Interviewer: The starting design is a 122-residue nanobody against a bacterial DUF4351 domain-containing protein.

The target sequence: MQITTSWMRQGIEQGIEREKTLILRQIKRKLGEINPALETKIMQLSIDDVEVLGEALFDFSTVEDLINWLNTLTA

The starting nanobody: QVQLQESGGGLVQPGGSLRLSCAASGFTLRFYRMSWVRQAPGEGREWVSDINSDRGRTYYADSVKGRFTIARDNVKNTLYLLMDSLKSDDTAVYYCARLNYTLDTGEKTYYWGQGTQVTVSS

Predicted starting complex, target first:
Amino acid sequence: MQITTSWMRQGIEQGIEREKTLILRQIKRKLGEINPALETKIMQLSIDDVEVLGEALFDFSTVEDLINWLNTLTA
Amino acid sequence: QVQLQESGGGLVQPGGSLRLSCAASGFTLRFYRMSWVRQAPGEGREWVSDINSDRGRTYYADSVKGRFTIARDNVKNTLYLLMDSLKSDDTAVYYCARLNYTLDTGEKTYYWGQGTQVTVSS
């Protein structure tokens, strides 16, 4: 039986938000400034997709790589 | 300087097999949706197969399903089309293509290779 209280769920959600923010910062460090619409798309990803993004980021060379990779997630 | 170079085509008898290769340079292949498209003489281009970069999902035209396999090698940055049970109707120039999605416009464009000829003849 899994027991989750409101403050545990709030803590989990805050942790996910911090992970996304860290990954977005890493993207900006590697690729430079990115379009705000792209930032919004990244912040709306599922946690599983954000984690896959974090691994793929290591090998991105351009913002074009990021844009096209994100576009492959919906198929 | 996105470049796609197909190879591996040739003359083969019906029922035979071929493996086509598409060497990619100027970009990291696994971040893009990649396609094989073919064109028989006097015909329009016909979509054959796609591979999605994430999770490795593949898609096939009904005419080739079960006979062709799309695959990629991320180390070699190379896309493949493994063709089995070839028929005369498979005779065409086969092109490798990279889908390019432009965020600003939502436009989809393609970078095309030069093509490789596949001829299935008895």

How does it sit?

Designer: Every structure and binding outcome here is computed rather than measured. Numbering is sequential along each chain, with no antibody scheme.

The nanobody meets a mostly helical surface. In CDR1, F31 and Y32 settle around target D65 and W69. CDR2 reaches target D49, T72 and A75. In CDR3, R98 pairs with target E64, while Y101 and L103 add packing.

Interviewer: Each trial builds on the best design so far, the parent. If the starting design acquires Y32N and D104H, which way does binding move?

Designer: Sharply downward, the predictions say. Binder Y32 hydrogen-bonds to the side chain and backbone of target D65 and rests against target N68, whereas binder D104 has no steady partner. The variant has no reliable pose. I suspect the lost tyrosine, but this trial cannot separate the replacements.

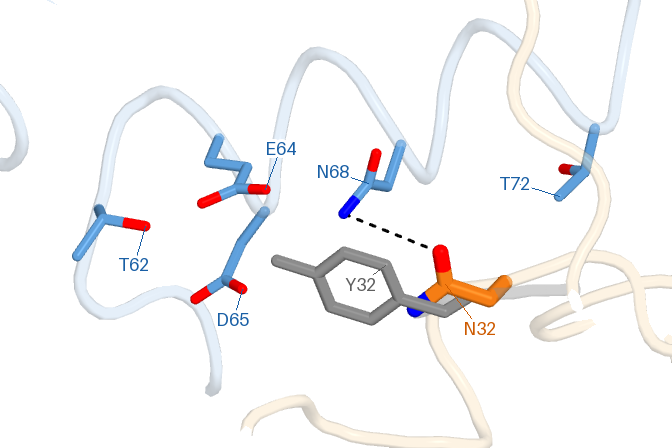
Y32N near target D65 and N68, with the old side chain gray, the new one orange and target residues blue. Each close-up shows one of several predicted models, with close polar atoms joined by dashes; the text goes by what most predictions agree on, which may be fewer bonds.

Interviewer: Does R55Y enhance binding?

Designer: Yes, predicted binding is greatly enhanced, and this becomes the parent. The CDR2 arginine forms a salt bridge with target D49. Tyrosine keeps that partner through a hydrogen bond and also lies against target V52, L73 and T74. A ring with a polar tip seems to suit this partly greasy patch.

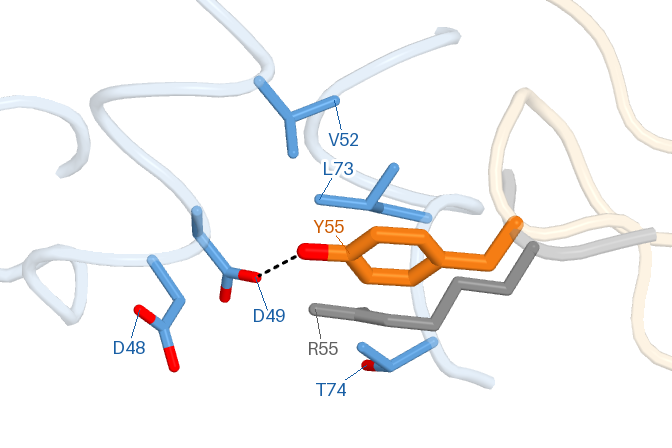
R55Y with target D49, V52, L73 and T74.

Interviewer: Your verdict on binder N52V: tighter, looser or the same?

Designer: Looser, as modelled. The asparagine hydrogen-bonds to the backbone of target T74. Valine leans on target T72 instead, and neighboring binder S53 loses hydrogen bonds to the target backbone. The new packing apparently doesn't repay those losses.

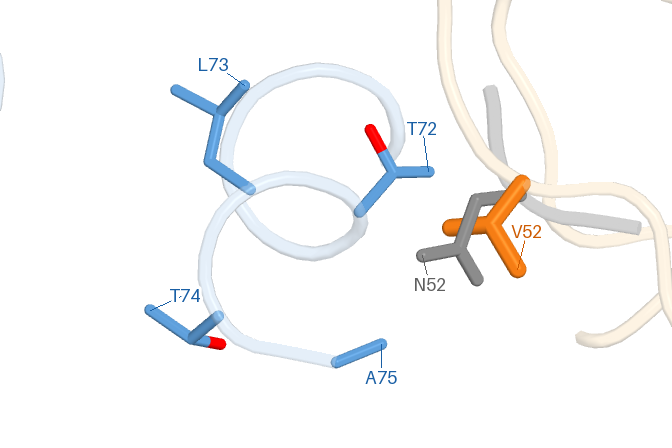
N52V beside target T72 and T74.

Interviewer: Does F31K with R33S retain, exceed or fall short of the parent's binding?

Designer: It is predicted to fall far short, with no convincing placement. Binder F31 nestles among target D59, F60, D65 and W69, and binder R33 touches target T72. A charged lysine probably fits that aromatic site poorly, though either replacement could contribute.

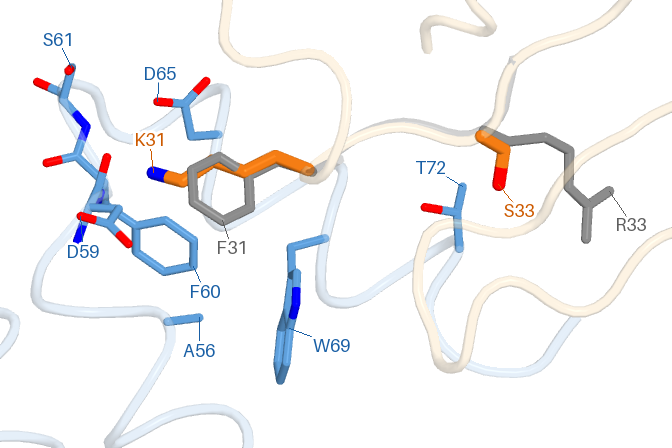
F31K and R33S laid onto the parent's pose, near target F60, W69 and T72.

Interviewer: Suppose the parent acquires N52L and L99G. Where does binding go?

Designer: Downward, in the prediction. Leucine gives up the hydrogen bond to target T74 and only grazes target T72. Binder L99 has little target contact to lose, but glycine might make CDR3 floppier. Neither effect is isolated.

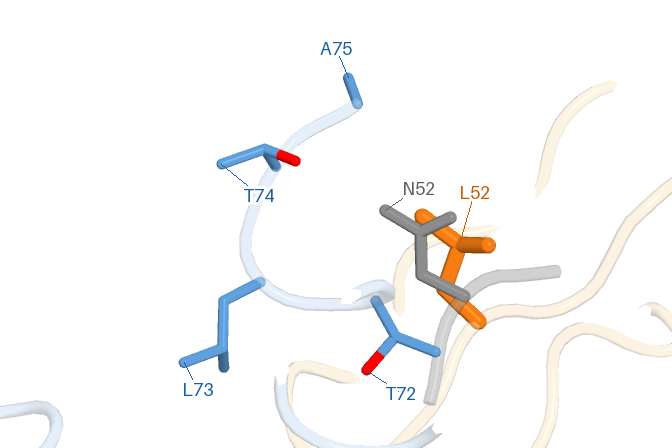
N52L beside target T72 and T74.

Interviewer: Is binding enhanced by N52L with S53G?

Designer: Yes, computed binding improves, and both carry forward. Leucine now rests on target T72, while glycine surrenders serine's hydrogen bonds to target W69, T72 and L73. The contacts don't readily explain a gain. Glycine may let the loop accommodate leucine, but that is an inference about the pair.

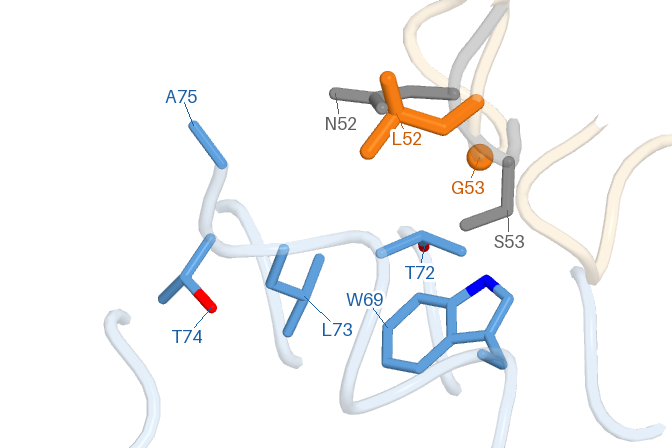
S53G and N52L with target W69, T72, L73 and T74.

Interviewer: D54P with K108E: tighter, looser or the same?

Designer: Tighter by prediction, making this the new parent. Binder D54 touches target V52 and hydrogen-bonds to target W69. Proline sets its nonpolar ring against both, plus target L73, and may stiffen CDR2. Binder position 108 has no steady contact either way, so proline is the likelier cause, although the charge reversal could matter.

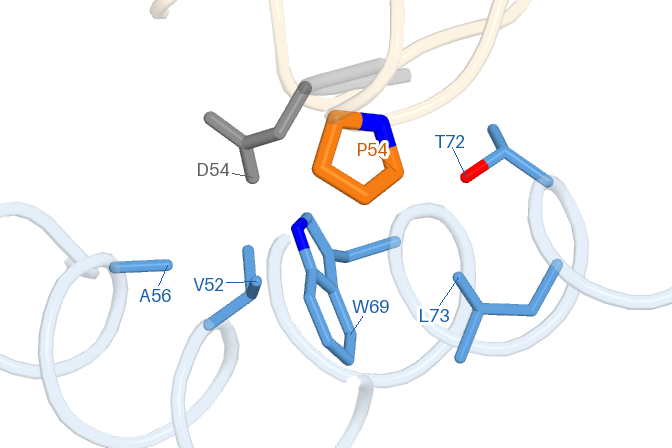
D54P with target V52, W69 and L73.

Interviewer: Does Y32N alone retain, exceed or fall short of this parent's binding?

Designer: It falls far short in the model, and no dependable pose emerges. This time the replacement is isolated. Asparagine can hydrogen-bond, but it probably lacks the reach to engage target D65 as tyrosine does, and it has no ring to lay against target N68.

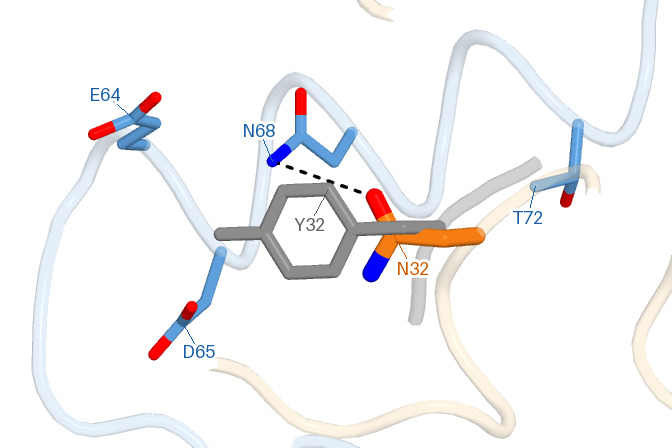
Y32N near target D65 and N68.

Interviewer: Which way would Y55S with N100D move binding?

Designer: Steeply downward is the expectation, with no trustworthy pose. Serine removes the ring that covers target V52 and carries a hydroxyl to target D49. Binder N100 only brushes target E64 and N68, but aspartate there could repel the glutamate. Both replacements may hurt.

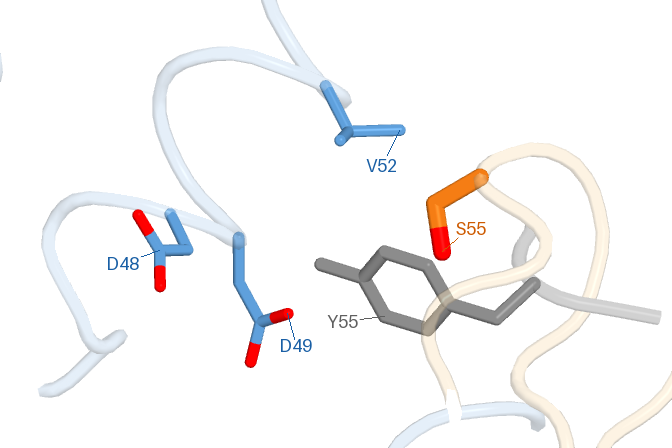
Y55S near target D48, D49 and V52.

Interviewer: Does Y55G enhance binding?

Designer: No, predicted binding is greatly diminished. Glycine keeps neither the hydrogen bond to target D49 nor the packing against target V52. Together with tyrosine's advantage over arginine, this suggests that the site rewards a side chain supplying both.

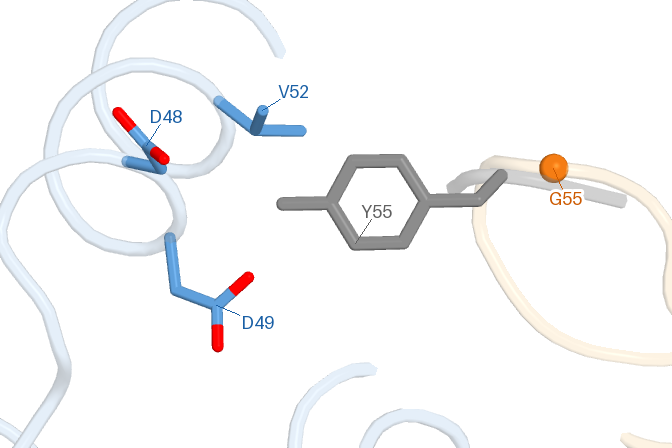
Y55G near target D48, D49 and V52.

Interviewer: What is the verdict on F31Y?

Designer: Much looser, as computed. Tyrosine keeps most of phenylalanine's contacts, trading packing against target A56 for a hydrogen bond to its backbone, while binder Y32 loses its packing against target D65. Those small shifts hardly explain so large a drop. Perhaps burying a hydroxyl in this snug site costs more than the bond returns.

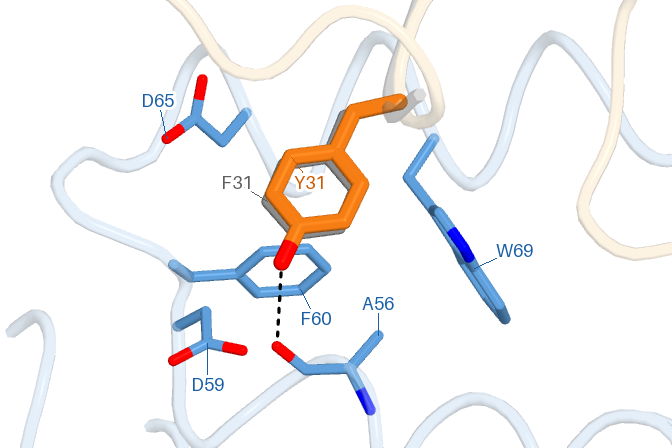
F31Y among target A56, F60, D65 and W69.

Interviewer: Does Y59I with L103M retain, exceed or fall short of the parent's binding?

Designer: It roughly retains the predicted binding, so the parent stays. Isoleucine drops the hydrogen bond to the backbone of target A75. Methionine stays against target L38, exchanging target N35 and I67 for A37 and K41. Both positions look tolerant, unless opposing effects cancel.

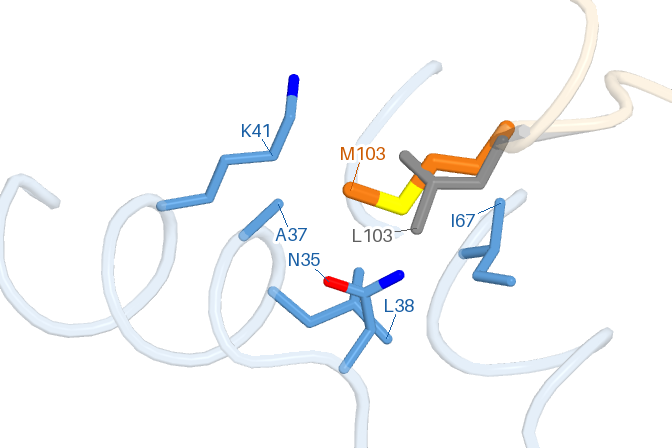
L103M with target N35, A37, L38, K41 and I67.

Interviewer: If the parent takes on Y101F and L103V, where does binding head?

Designer: Downward, according to the model. Phenylalanine keeps the backbone hydrogen bond to target N68 and contact with target N71, but loses target I67. The shorter valine touches that isoleucine yet no longer reaches target N35 or L38. Thinner CDR3 packing plausibly explains the decline, with each replacement's share unknown.

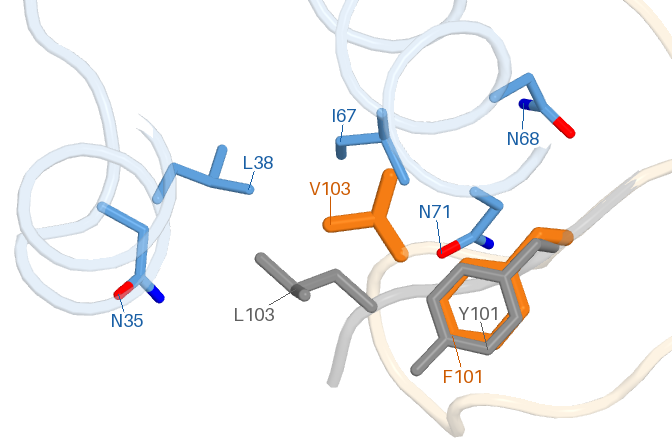
Y101F and L103V with target N35, L38, I67, N68 and N71.

Interviewer: Is binding enhanced by T28R with P54R?

Designer: No, modelled binding is much diminished. Binder position 28 only skims target D59 either way. Arginine at 54 keeps target V52 but loses target W69 and L73, and binder Y55 loses its hold on target D49 and V52. That points to a disturbed CDR2, without clearing T28R.

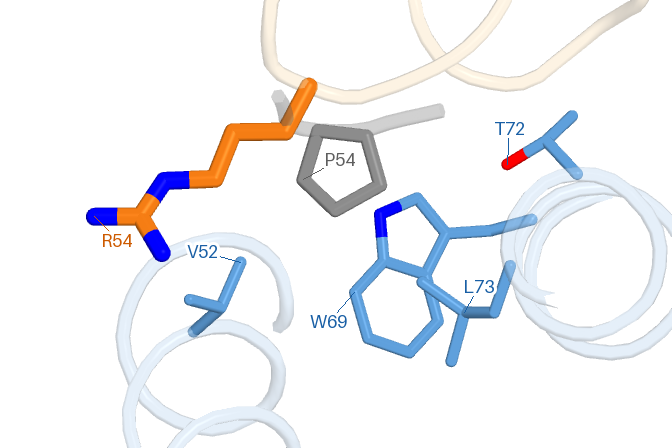
P54R with target V52, W69 and L73.

Interviewer: Tighter, looser or the same for R30S?

Designer: About the same in the prediction, and it isn't carried forward. The salt bridge to target D59 disappears, while binder N100 gains a hydrogen bond to target E64. Either the bridge adds little, as is common for exposed charge pairs, or the new bond may compensate.

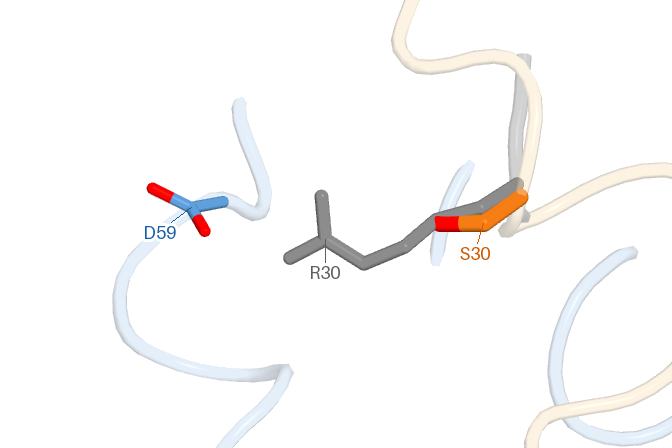
R30S beside target D59.

Interviewer: Does R98Y retain, exceed or fall short of the parent's binding?

Designer: It is expected to fall far short. The salt bridge to target E64 goes, and tyrosine finds no steady partner. Binder N100 again bonds to that glutamate, without rescuing the design. This charge pair seems to matter much more than the one at binder R30.

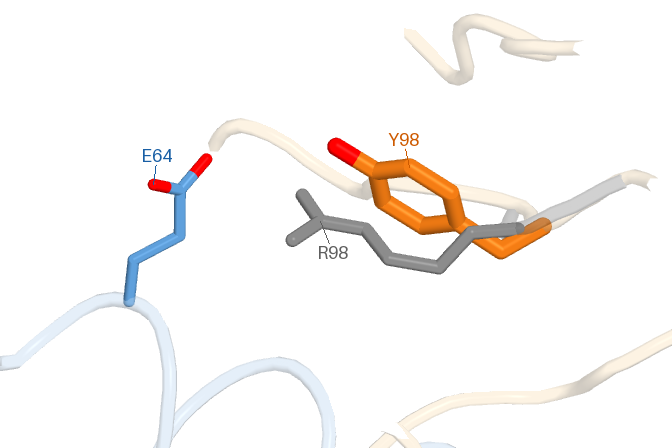
R98Y beside target E64.

Interviewer: Which direction does binding take with F31M and N100K?

Designer: Far downward, as predicted, leaving no credible pose. Methionine is hydrophobic but lacks the flat, rigid ring that fits against target F60 and W69. Lysine adds length and charge at a marginal contact. The missing ring is my suspect, though the pair leaves that open.

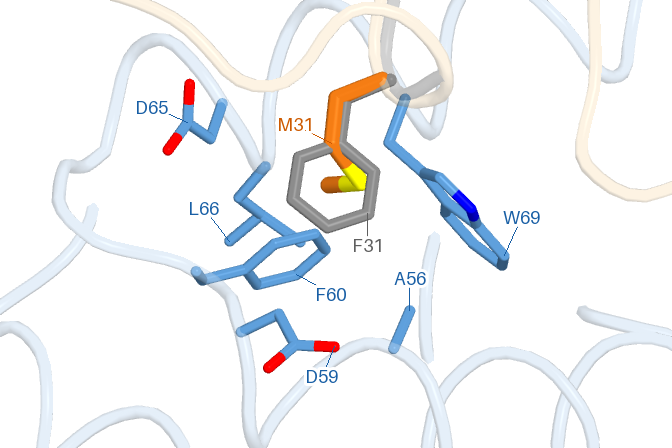
F31M laid onto the parent's pose, near target A56, F60 and W69.

Interviewer: Which design comes out best overall?

Designer: The one carrying N52L, S53G, D54P, Y at position 55 from R55Y, and K108E. Its predicted binding is far better than the starting design's, and its interface is modelled with confidence.

Its sequence: QVQLQESGGGLVQPGGSLRLSCAASGFTLRFYRMSWVRQAPGEGREWVSDILGPYGRTYYADSVKGRFTIARDNVKNTLYLLMDSLKSDDTAVYYCARLNYTLDTGEETYYWGQGTQVTVSS

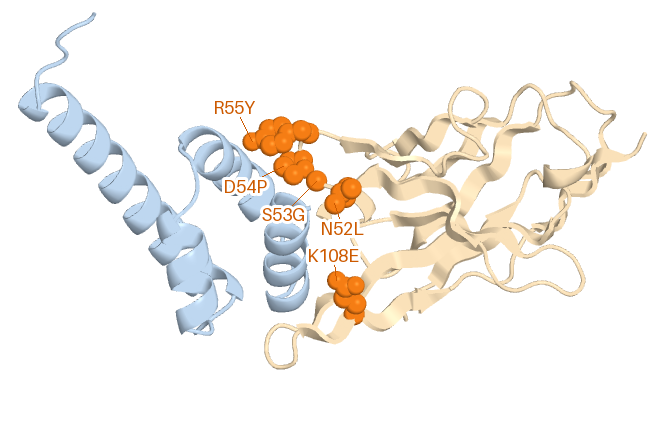
The whole final complex, target pale blue and binder pale orange, with side chains that differ from the start as orange spheres.

Interviewer: What does this target want from a binder?

Designer: The predictions favor three aromatic anchors and a positive charge. Those are binder F31 against target F60 and W69, binder Y32 bonding to target D65, binder Y55 spanning target D49 and V52, and binder R98 paired with target E64.

Around them, they favor a compact, nonpolar proline at binder position 54 and leucine at 52 together with glycine at 53, though that evidence comes from paired replacements. In CDR3, they favor keeping Y101 and a hydrophobic side chain with the reach of leucine or methionine at 103. Binder R30 and Y59 appear more negotiable.

They argue against shrinking the aromatic anchors, adding even a hydroxyl to binder F31, trading binder R98 for tyrosine, or putting valine alone at 52, and probably against arginine at 54.